# Editing a nanobody against a Dabb family protein

How does a binder grip a surface where oily side chains sit among charged ones? This site on a Dabb family protein from a Phycisphaeraceae bacterium mixes both, across helices and a neighbouring strand. Covering hydrocarbon is generally favorable, but burying a charge without a partner is costly.

Target: MLRILCASTLAACAIGLAGCSTCPSSQTAPAPRPALISHIVLISLHDTGDIPSLIADSDRLLPFIPGVVAYAAGQHIDTGRPSVLTDYHVGLYIGFASVQDYAVYVDHPNHVELVETWRPRIASLRVWDVLDETP

Starting nanobody: QVQLQESGGGLVQAGGSLRLSCTYSGQNFILTPMGWFRQAPGKERETVATIGPTGGRTQYADAVKGRFTISRDNAKDTVYLEMNSLKPEDTAVYYCASDWTPLNPDKPDNWGQGTQVTVSS

Computed backbone of the complex, before any changes:
């Protein structure tokens, strides 16, 4: 249910300014789609003391790569749900608008720096690529 | 499934040149790092050159720097190895390879059948 608010005054409102019953952006809009391609990486480290450093390096390097349209990085969180896997320490989300942007990301010096710096400290790395096929 | 097919190997005199080609049959070549590897008789397979998906990032073994050039044509799903100033020690079976993780850059998942290069003195 929406507001009215906007209430306004408005005149007419006479018309109910309010609410404008007509505040279009406040109604039931669907969540935005973050990207055409969602590149999801789950990382386990040999030393969990390195978790903050990995996140800091990722934040410094990855979201600035041209063609990245969505980015998140963070630790595993225990939500208490039994279906949640717990065998990783850090998750990265990188979104692209096209396959070409993804290829640029793979070759970009910032991505290369992150990989080369962290390769000896990563115990495992699992990757999922998801294509948004929603109409 | 991915298939890799090398061509262009053969016998050449020392100081000569040869160009290897590798066609990639599969999806998403544009995202796929590619590489050339070689194995001489009695030796371990070794990396010769690698190239990233856009073609802008290349790496070479020290033994071939300045003499070999890796390139790719993403319109033809093909990767090349231009070999110049060939030496007898370049004699090996050359393999095209693709798909490796950042954690294991020397262990590609997909390999071609190999093409023999023989450099005579």
């Amino acid at each position: 249910m929406l507001r009215i608010l906007c209430a306004s005054t408005l005149a007419a409102c006479a018309i109910g300014l309010a609410g404008c019953s007509t505040c279009p952006s406040s109604q039931t809009a669907p969540a935005p789609r973050p990207a055409l391609i969602s590149h999801i990486v789950l990382i386990s480290l040999h030393d969990t003391g390195d978790i903050p450093s990995l996140i800091a390096d990722s934040d410094r390097l990855l979201p600035f790569i041209p063609g990245v349209v969505a980015y998140a990085a963070g630790q595993h969180i225990d939500t208490g749900r039994p279906s949640v896997l717990t065998d990783y320490h850090v998750g990265l989300y990188i979104g692209f608008a096209s396959v070409q942007d993804y290829a640029v990301y793979v070759d970009h010096p910032n991505h290369v720096e992150l990989v080369e710096t962290w390769r000896p400290r990563i115990a495992s790395l699992r990757v999922w690529d998801v294509l948004d096929e929603t109409p | 499934q991915v298939q890799l097919q090398e061509s262009g190997g053969g016998l050449v005199q020392a100081g000569g040149s040869l160009r290897l080609s590798c066609t990639y049959s599969g999806q998403n070549f544009i995202l796929t790092p590619m590489g050339w590897f070689r194995q001489a008789p009695g030796k371990e397979r070794e990396t010769v050159a690698t190239i990233g998906p856009t073609g802008g990032r290349t790496q070479y073994a020290d033994a071939v720097k300045g003499r070999f050039t890796i390139s790719r044509d993403n319109a033809k799903d093909t990767v090349y190895l231009e070999m110049n100033s060939l030496k007898p020690e370049d004699t090996a079976v050359y393999y095209c390879a693709s798909d490796w993780t950042p954690l294991n850059p020397d262990k590609p998942d997909n390999w071609g059948q190999g093409t023999q290069v023989t450099v005579s003195s």

Every structure and outcome here is computed, not measured. Numbering is sequential along each chain, not an antibody scheme. Edited residues belong to the binder, whose binding loops are CDR1, CDR2 and CDR3; the residues they touch belong to the target. Each mutant is built from and compared with the working design, the best so far.

## Mutant 1

Q: In what direction, if any, would valine in place of Ile30 and serine in place of Thr54 move binding? Ile30 (CDR1) touches target Gln100; Thr54 (CDR2) rests against Ala103, Val104 and Asp107, hydrogen-bonding twice to the aspartate.

A: Sharply downward, by prediction. No reliable pose emerges, so neither lost methyl group can be blamed individually.

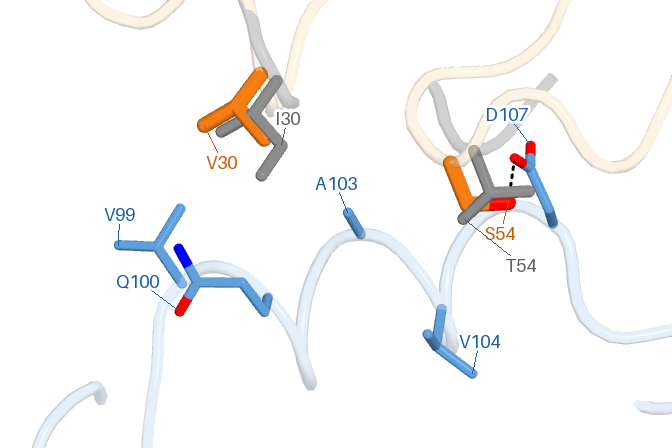
Ser54 and Val30 (orange) replace the old side chains (gray) near target Gln100 and Asp107 (blue). In every panel, a dashed line is a polar contact in that particular model; some don't hold up in repeat predictions, and the text doesn't count them.

## Mutant 2

Q: Do tyrosine in place of Asn28 and threonine in place of Pro102 strengthen binding? Asn28 (CDR1) lacks steady contacts; Pro102 (CDR3) touches target Val115 and makes a backbone hydrogen bond to Arg119.

A: Yes, predicted binding strengthens, and both edits are kept. Tyr28 reaches target Val99, while Thr102 retains proline's contacts and adds Leu125. Either may help by covering nonpolar surface.

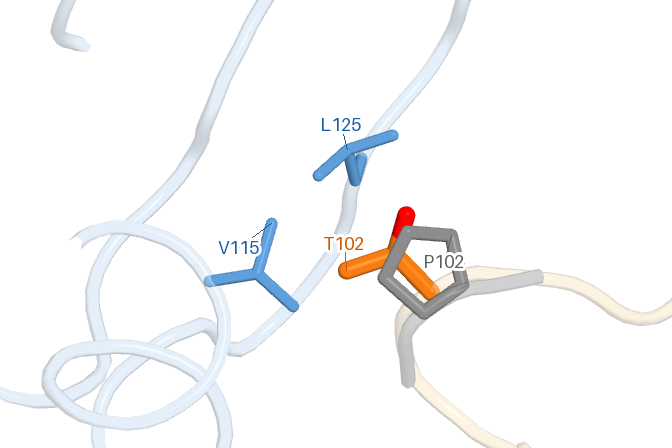
Threonine in place of Pro102, near target Val115 and Leu125.

## Mutant 3

Q: How would you characterise binding with alanine in place of Leu31, leucine in place of Gly55, lysine in place of Arg57 and arginine in place of Leu103? Leu31 covers target Val99, Tyr102 and Ala103; Gly55 grazes Asp107; Arg57 meets Val112 and Glu116; Leu103 covers Ile122, Ser124 and Leu125.

A: Predicted binding is severely impaired, with no dependable pose. Losing both leucines plausibly removes hydrophobic anchors.

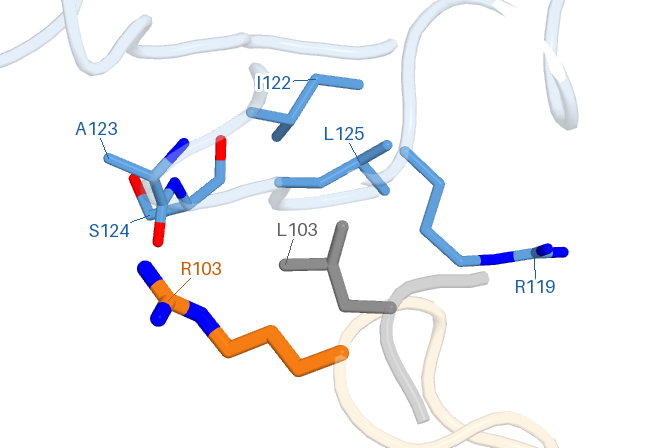
Arginine in place of Leu103, overlaid on the earlier pose near target Ile122.

## Mutant 4

Q: Is affinity lost with glycine in place of Ile30, asparagine in place of Thr54, leucine in place of Thr102 and valine in place of Leu103? Their target contacts include Gln100, Asp107, Val115 and Ile122, respectively.

A: Yes, much predicted affinity is lost. Placement becomes uncertain, perhaps because contacts in all three loops change together.

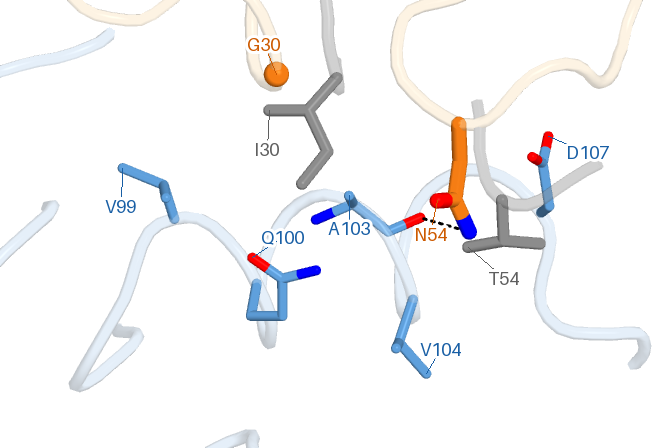
New Asn54 and Gly30, near target Gln100 and Asp107.

## Mutant 5

Q: Which way, if any, does binding move with isoleucine in place of both Thr32 and Thr58, lysine in place of Gly56 and proline in place of Thr102? The first two lack steady contacts; Gly56 brushes target Asp107; Thr102 meets Val115, Leu125 and Arg119.

A: Upward, as modelled, and all four carry forward. Pro102 gives up target Leu125, Lys56 only brushes Asp107, and the isoleucines add no steady contact. The contacts do not explain the gain.

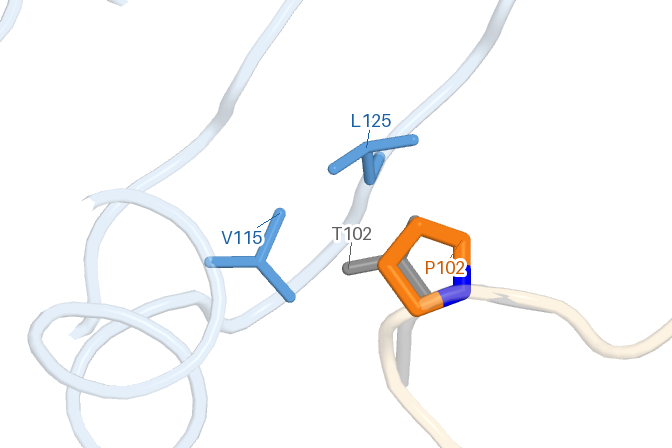
Proline in place of Thr102, near target Val115 and Leu125.

## Mutant 6

Q: Do serine in place of Thr54, aspartate in place of Gly55, glutamine in place of Lys56 and phenylalanine in place of Leu103 strengthen binding? Thr54 bonds to target Asp107, which the next two skim; Leu103 covers Ile122, Ser124 and Leu125.

A: No, computed binding gets far weaker. Ser54 keeps its hydrogen bonds but loses packing against target Val104 and Asp107, and Phe103 loses Ser124. Asp55 may also repel target Asp107.

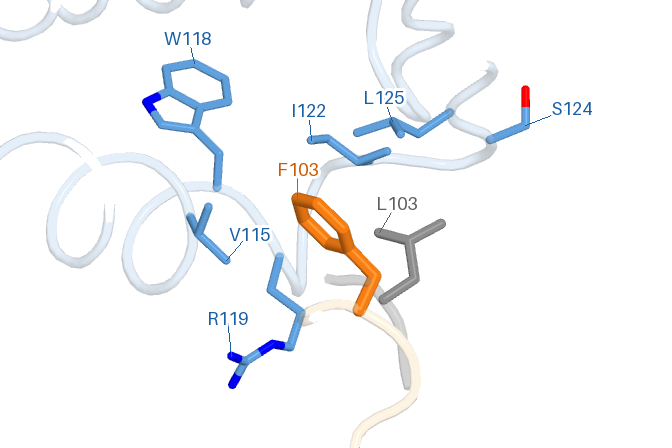
Phenylalanine in place of Leu103, near target Ile122 and Leu125.

## Mutant 7

Q: What binding outcome follows tyrosine in place of Leu31 and lysine in place of Gly52? Leu31 nestles against target Val99, Tyr102 and Ala103; Gly52 scarcely reaches Asp107.

A: Greatly impaired binding is predicted, without a convincing pose. Either larger side chain could crowd the helix.

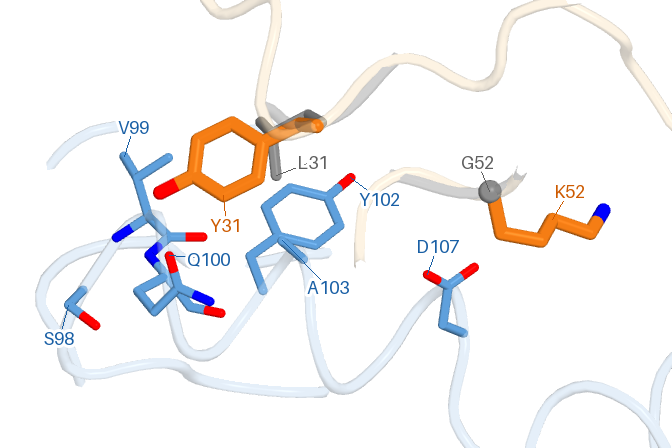
New Tyr31 and Lys52, overlaid on the earlier pose near target Tyr102 and Asp107.

## Mutant 8

Q: Is affinity lost with valine in place of Ile30, aspartate in place of both Thr101 and Asn104, and serine in place of Asp109? Ile30 touches target Gln100; the others, in CDR3, lack steady contacts.

A: No, predicted affinity rises, and this becomes the working design. Val30 just grazes target Val99 and Ala103, the other three gain no steady contact, and binder Leu103 loses Leu125. The contacts leave this improvement unexplained.

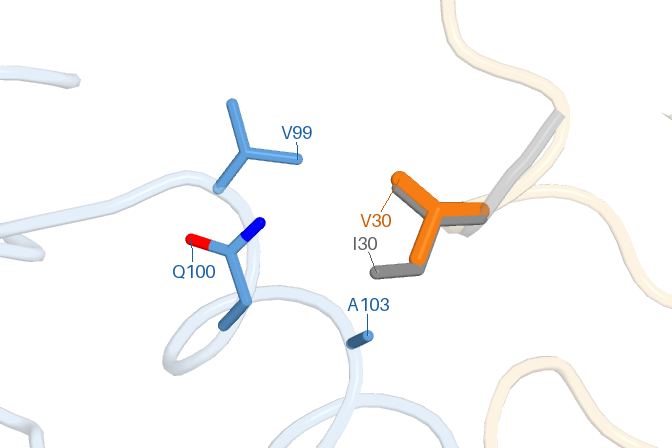
Valine in place of Ile30, near target Val99, Gln100 and Ala103.

## Mutant 9

Q: Where would arginine in place of Gly55, threonine in place of Pro102, valine in place of Leu103 and histidine in place of Pro105 move binding? Gly55 skims target Asp107; the others meet Arg119, with Leu103 also on Ile122 and Ser124.

A: Steeply downward, by prediction. Thr102 adds target Val115 and Leu125, and His105 retains Arg119. However, Val103 loses Arg119 and binder Pro53 loses Ala103, which may outweigh the additions.

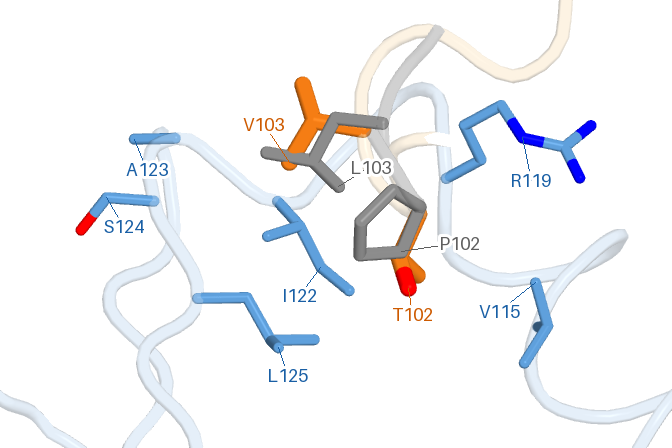
New Val103 and Thr102, near target Val115, Arg119 and Ile122.

## Mutant 10

Q: Do isoleucine in place of both Val30 and Pro53, tyrosine in place of Arg57 and tryptophan in place of Pro105 strengthen binding? Val30 grazes the target; Pro53 covers Ala103, Val106 and Asp107; Arg57 salt-bridges Glu116; Pro105 touches Arg119.

A: No, modelled binding gets much weaker, with no settled pose. Tyrosine's inability to form the salt bridge may contribute.

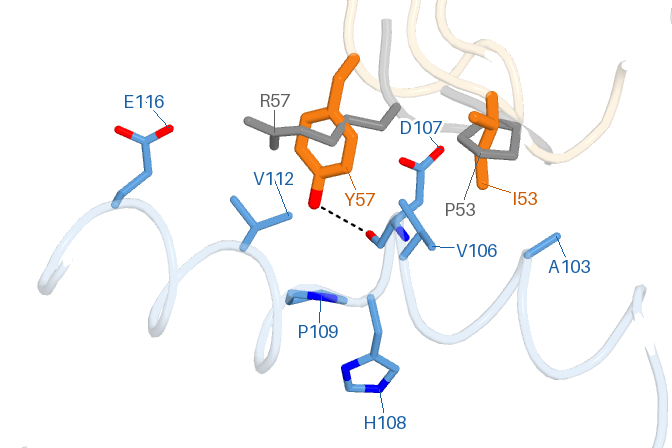
New Ile53 and Tyr57, near target Val106 and Glu116.

## Mutant 11

Q: How does binding fare with serine in place of Pro53, glycine in place of Thr54, and phenylalanine in place of both Trp100 and Leu103? The first two cover target Ala103 and Asp107; Trp100 lacks steady contacts; Leu103 meets Arg119, Ile122 and Ser124.

A: Predicted binding is badly impaired, and placement is unreliable. Trimming CDR2 plausibly costs packing and rigidity.

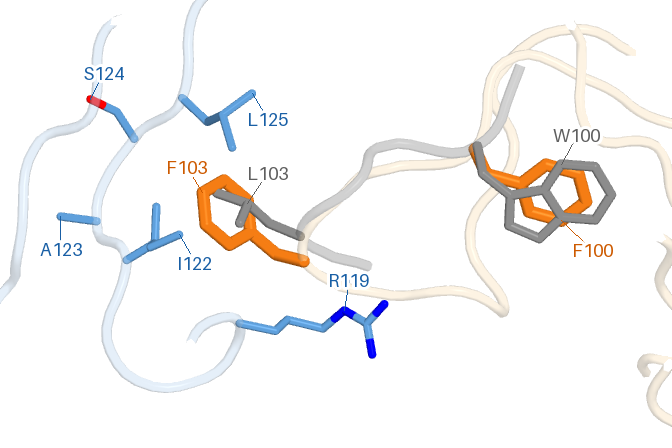
New Phe103 and Phe100, near target Arg119 and Ile122.

## Mutant 12

Q: Is affinity lost with glycine in place of both Val30 and Pro102, arginine in place of Leu103 and histidine in place of Pro105? Val30 brushes target Val99; the others contact Arg119.

A: Yes, expected affinity falls heavily, leaving no trustworthy pose. Arg103 may repel target Arg119, and the glycines may loosen their loops.

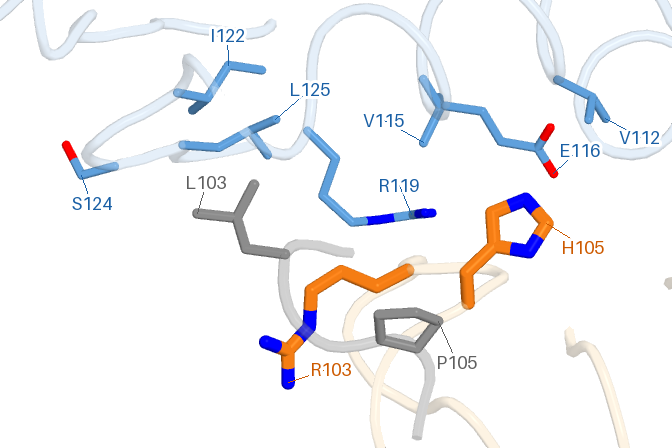
New Arg103 and His105, overlaid on the earlier pose near target Arg119.

## Mutant 13

Q: In what direction, if any, would arginine in place of Gly52 and asparagine in place of Pro53 move binding? Gly52 skims target Asp107; Pro53 covers Ala103, Val106 and Asp107.

A: Far downward, as computed. Arg52 salt-bridges target Asp107 and both new residues hydrogen-bond to target backbone, but binder Thr54 loses Ala103 and Val104. The polar bonds probably cannot repay lost packing and the cost of shedding water.

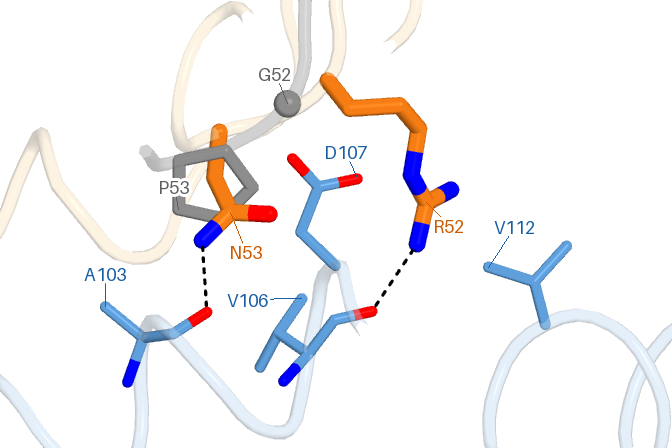
New Asn53 and Arg52, near target Ala103, Val106 and Asp107.

## Mutant 14

Q: Do phenylalanine in place of Val30, histidine in place of Pro53, glutamine in place of Leu103 and tyrosine in place of Pro105 strengthen binding? Val30 grazes and Pro53 covers target Ala103; the others touch Arg119.

A: No, predicted binding gets far weaker, with no clear pose. Three bulky rings and a polar replacement for leucine may spoil the fit.

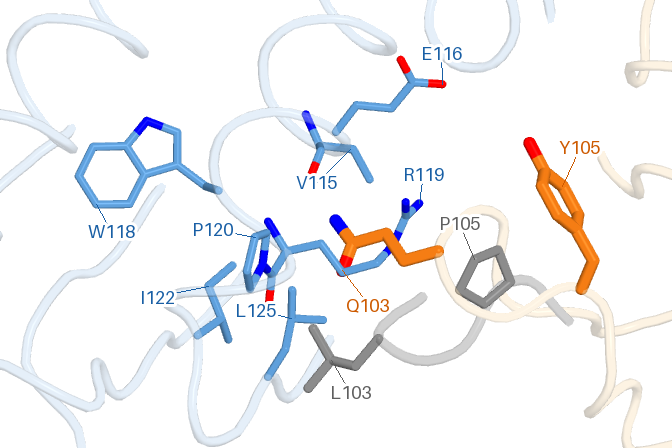
New Gln103 and Tyr105, overlaid on the earlier pose near target Arg119.

## Mutant 15

Q: How would you characterise binding with tyrosine in place of Leu31 and lysine in place of Arg57? Leu31 covers target Val99, Tyr102 and Ala103; Arg57 lies on Val112 and pairs with Glu116.

A: Modelled binding is severely impaired, and the pose is uncertain. Tyrosine may be too large, or lysine may lack arginine's reach; neither edit is tested alone.

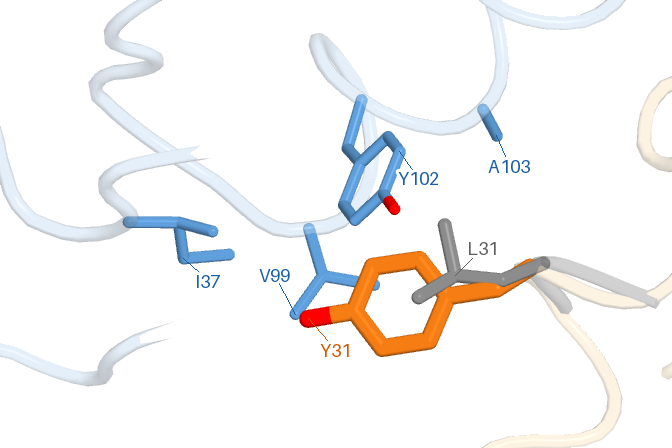
Tyrosine in place of Leu31, near target Val99 and Tyr102.

## Mutant 16

Q: Is affinity lost with leucine in place of Tyr28 and tryptophan in place of Pro102? Tyr28 touches target Val99; Pro102's backbone bonds to Arg119.

A: Yes, predicted affinity is lost. Both contacts survive, and Trp102 adds packing against target Val115, Arg119, Ile122 and Leu125. Contacts do not explain the decline, though loop strain might.

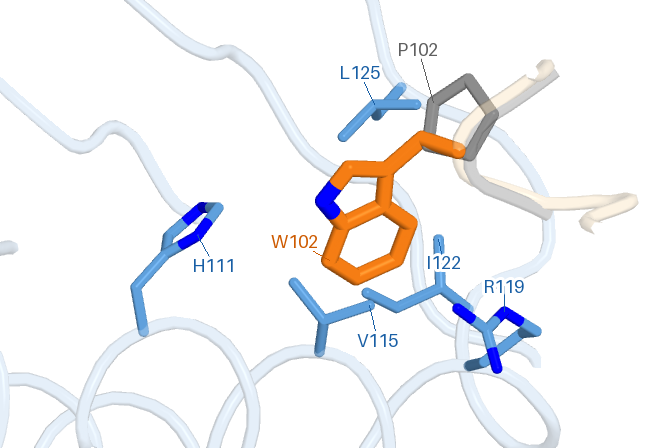
Tryptophan in place of Pro102, near target Val115 and Ile122.

## Mutant 17

Q: Which way would phenylalanine in place of Pro53, arginine in place of Lys56, lysine in place of Pro102 and isoleucine in place of Pro105 move binding? Pro53 covers and Lys56 brushes target Asp107; the others contact Arg119.

A: Sharply downward, by prediction, with no reliable placement. Removing three prolines may make the loops too flexible.

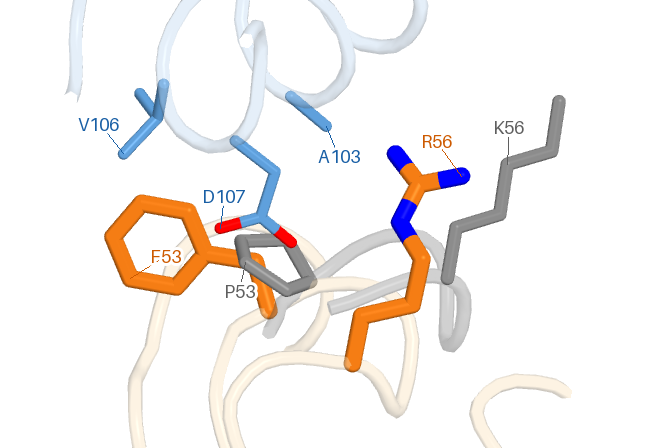
New Phe53 and Arg56, near target Val106 and Asp107.

## Mutant 18

Q: Do aspartate in place of both Tyr28 and Ser109, arginine in place of Lys56 and tryptophan in place of Pro102 strengthen binding? Tyr28 touches target Val99; Ser109 lacks steady contacts; Lys56 skims Asp107; Pro102 bonds to Arg119.

A: No, computed binding gets much weaker. Trp102 again adds packing, but Asp28 loses target Val99, suggesting that a charge suits this nonpolar spot poorly.

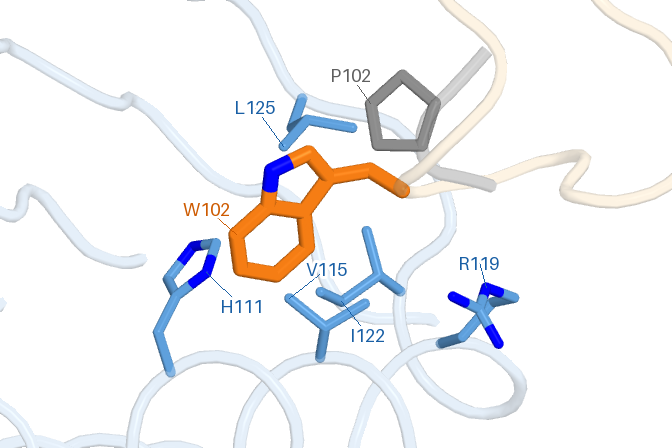
Tryptophan in place of Pro102, near target Val115 and Leu125.

## What the predictions favor

Mutant 8 is the best design, predicted to bind far better than the start, with a confidently modelled interface. It carries Tyr28, Val30, Ile32, Lys56, Ile58, Asp101, Asp104 and Ser109.

Final nanobody: QVQLQESGGGLVQAGGSLRLSCTYSGQYFVLIPMGWFRQAPGKERETVATIGPTGKRIQYADAVKGRFTISRDNAKDTVYLEMNSLKPEDTAVYYCASDWDPLDPDKPSNWGQGTQVTVSS

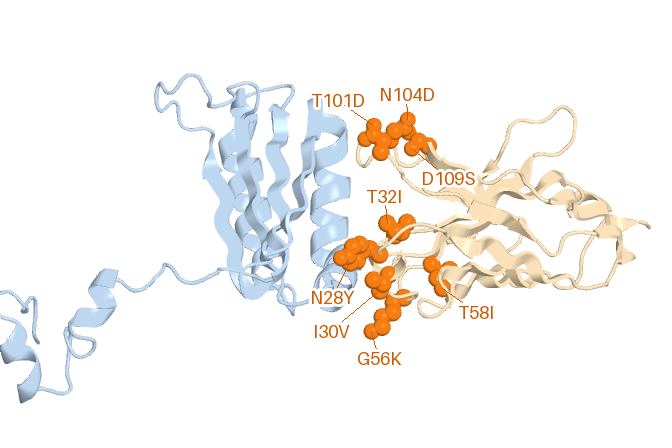
The final complex, with the target pale blue, the binder pale orange and side chains changed from the start as orange spheres.

Because edits come in groups, preferences at single positions are inferences. In CDR1, the predictions favor aromatic Tyr28 on target Val99 and aliphatic Leu31 against Val99, Tyr102 and Ala103. In CDR2, they favor compact Pro53 on the helix, Thr54 both packing and hydrogen-bonding to target Asp107, and long, positive Arg57 reaching across Val112 to Glu116. In CDR3, they favor a backbone bond from position 102 to target Arg119, which proline or threonine can supply, with Pro105 against that arginine and nonpolar Leu103 reaching Ile122 and Ser124.

The predictions disfavor mutants that enlarge binder Gly52 or Gly55, put charge at 28 or 103, place tryptophan at 102, or replace Leu31, Pro53, Thr54, Arg57, Leu103 or Pro105. They reward preserving this close fit more than simply adding contacts.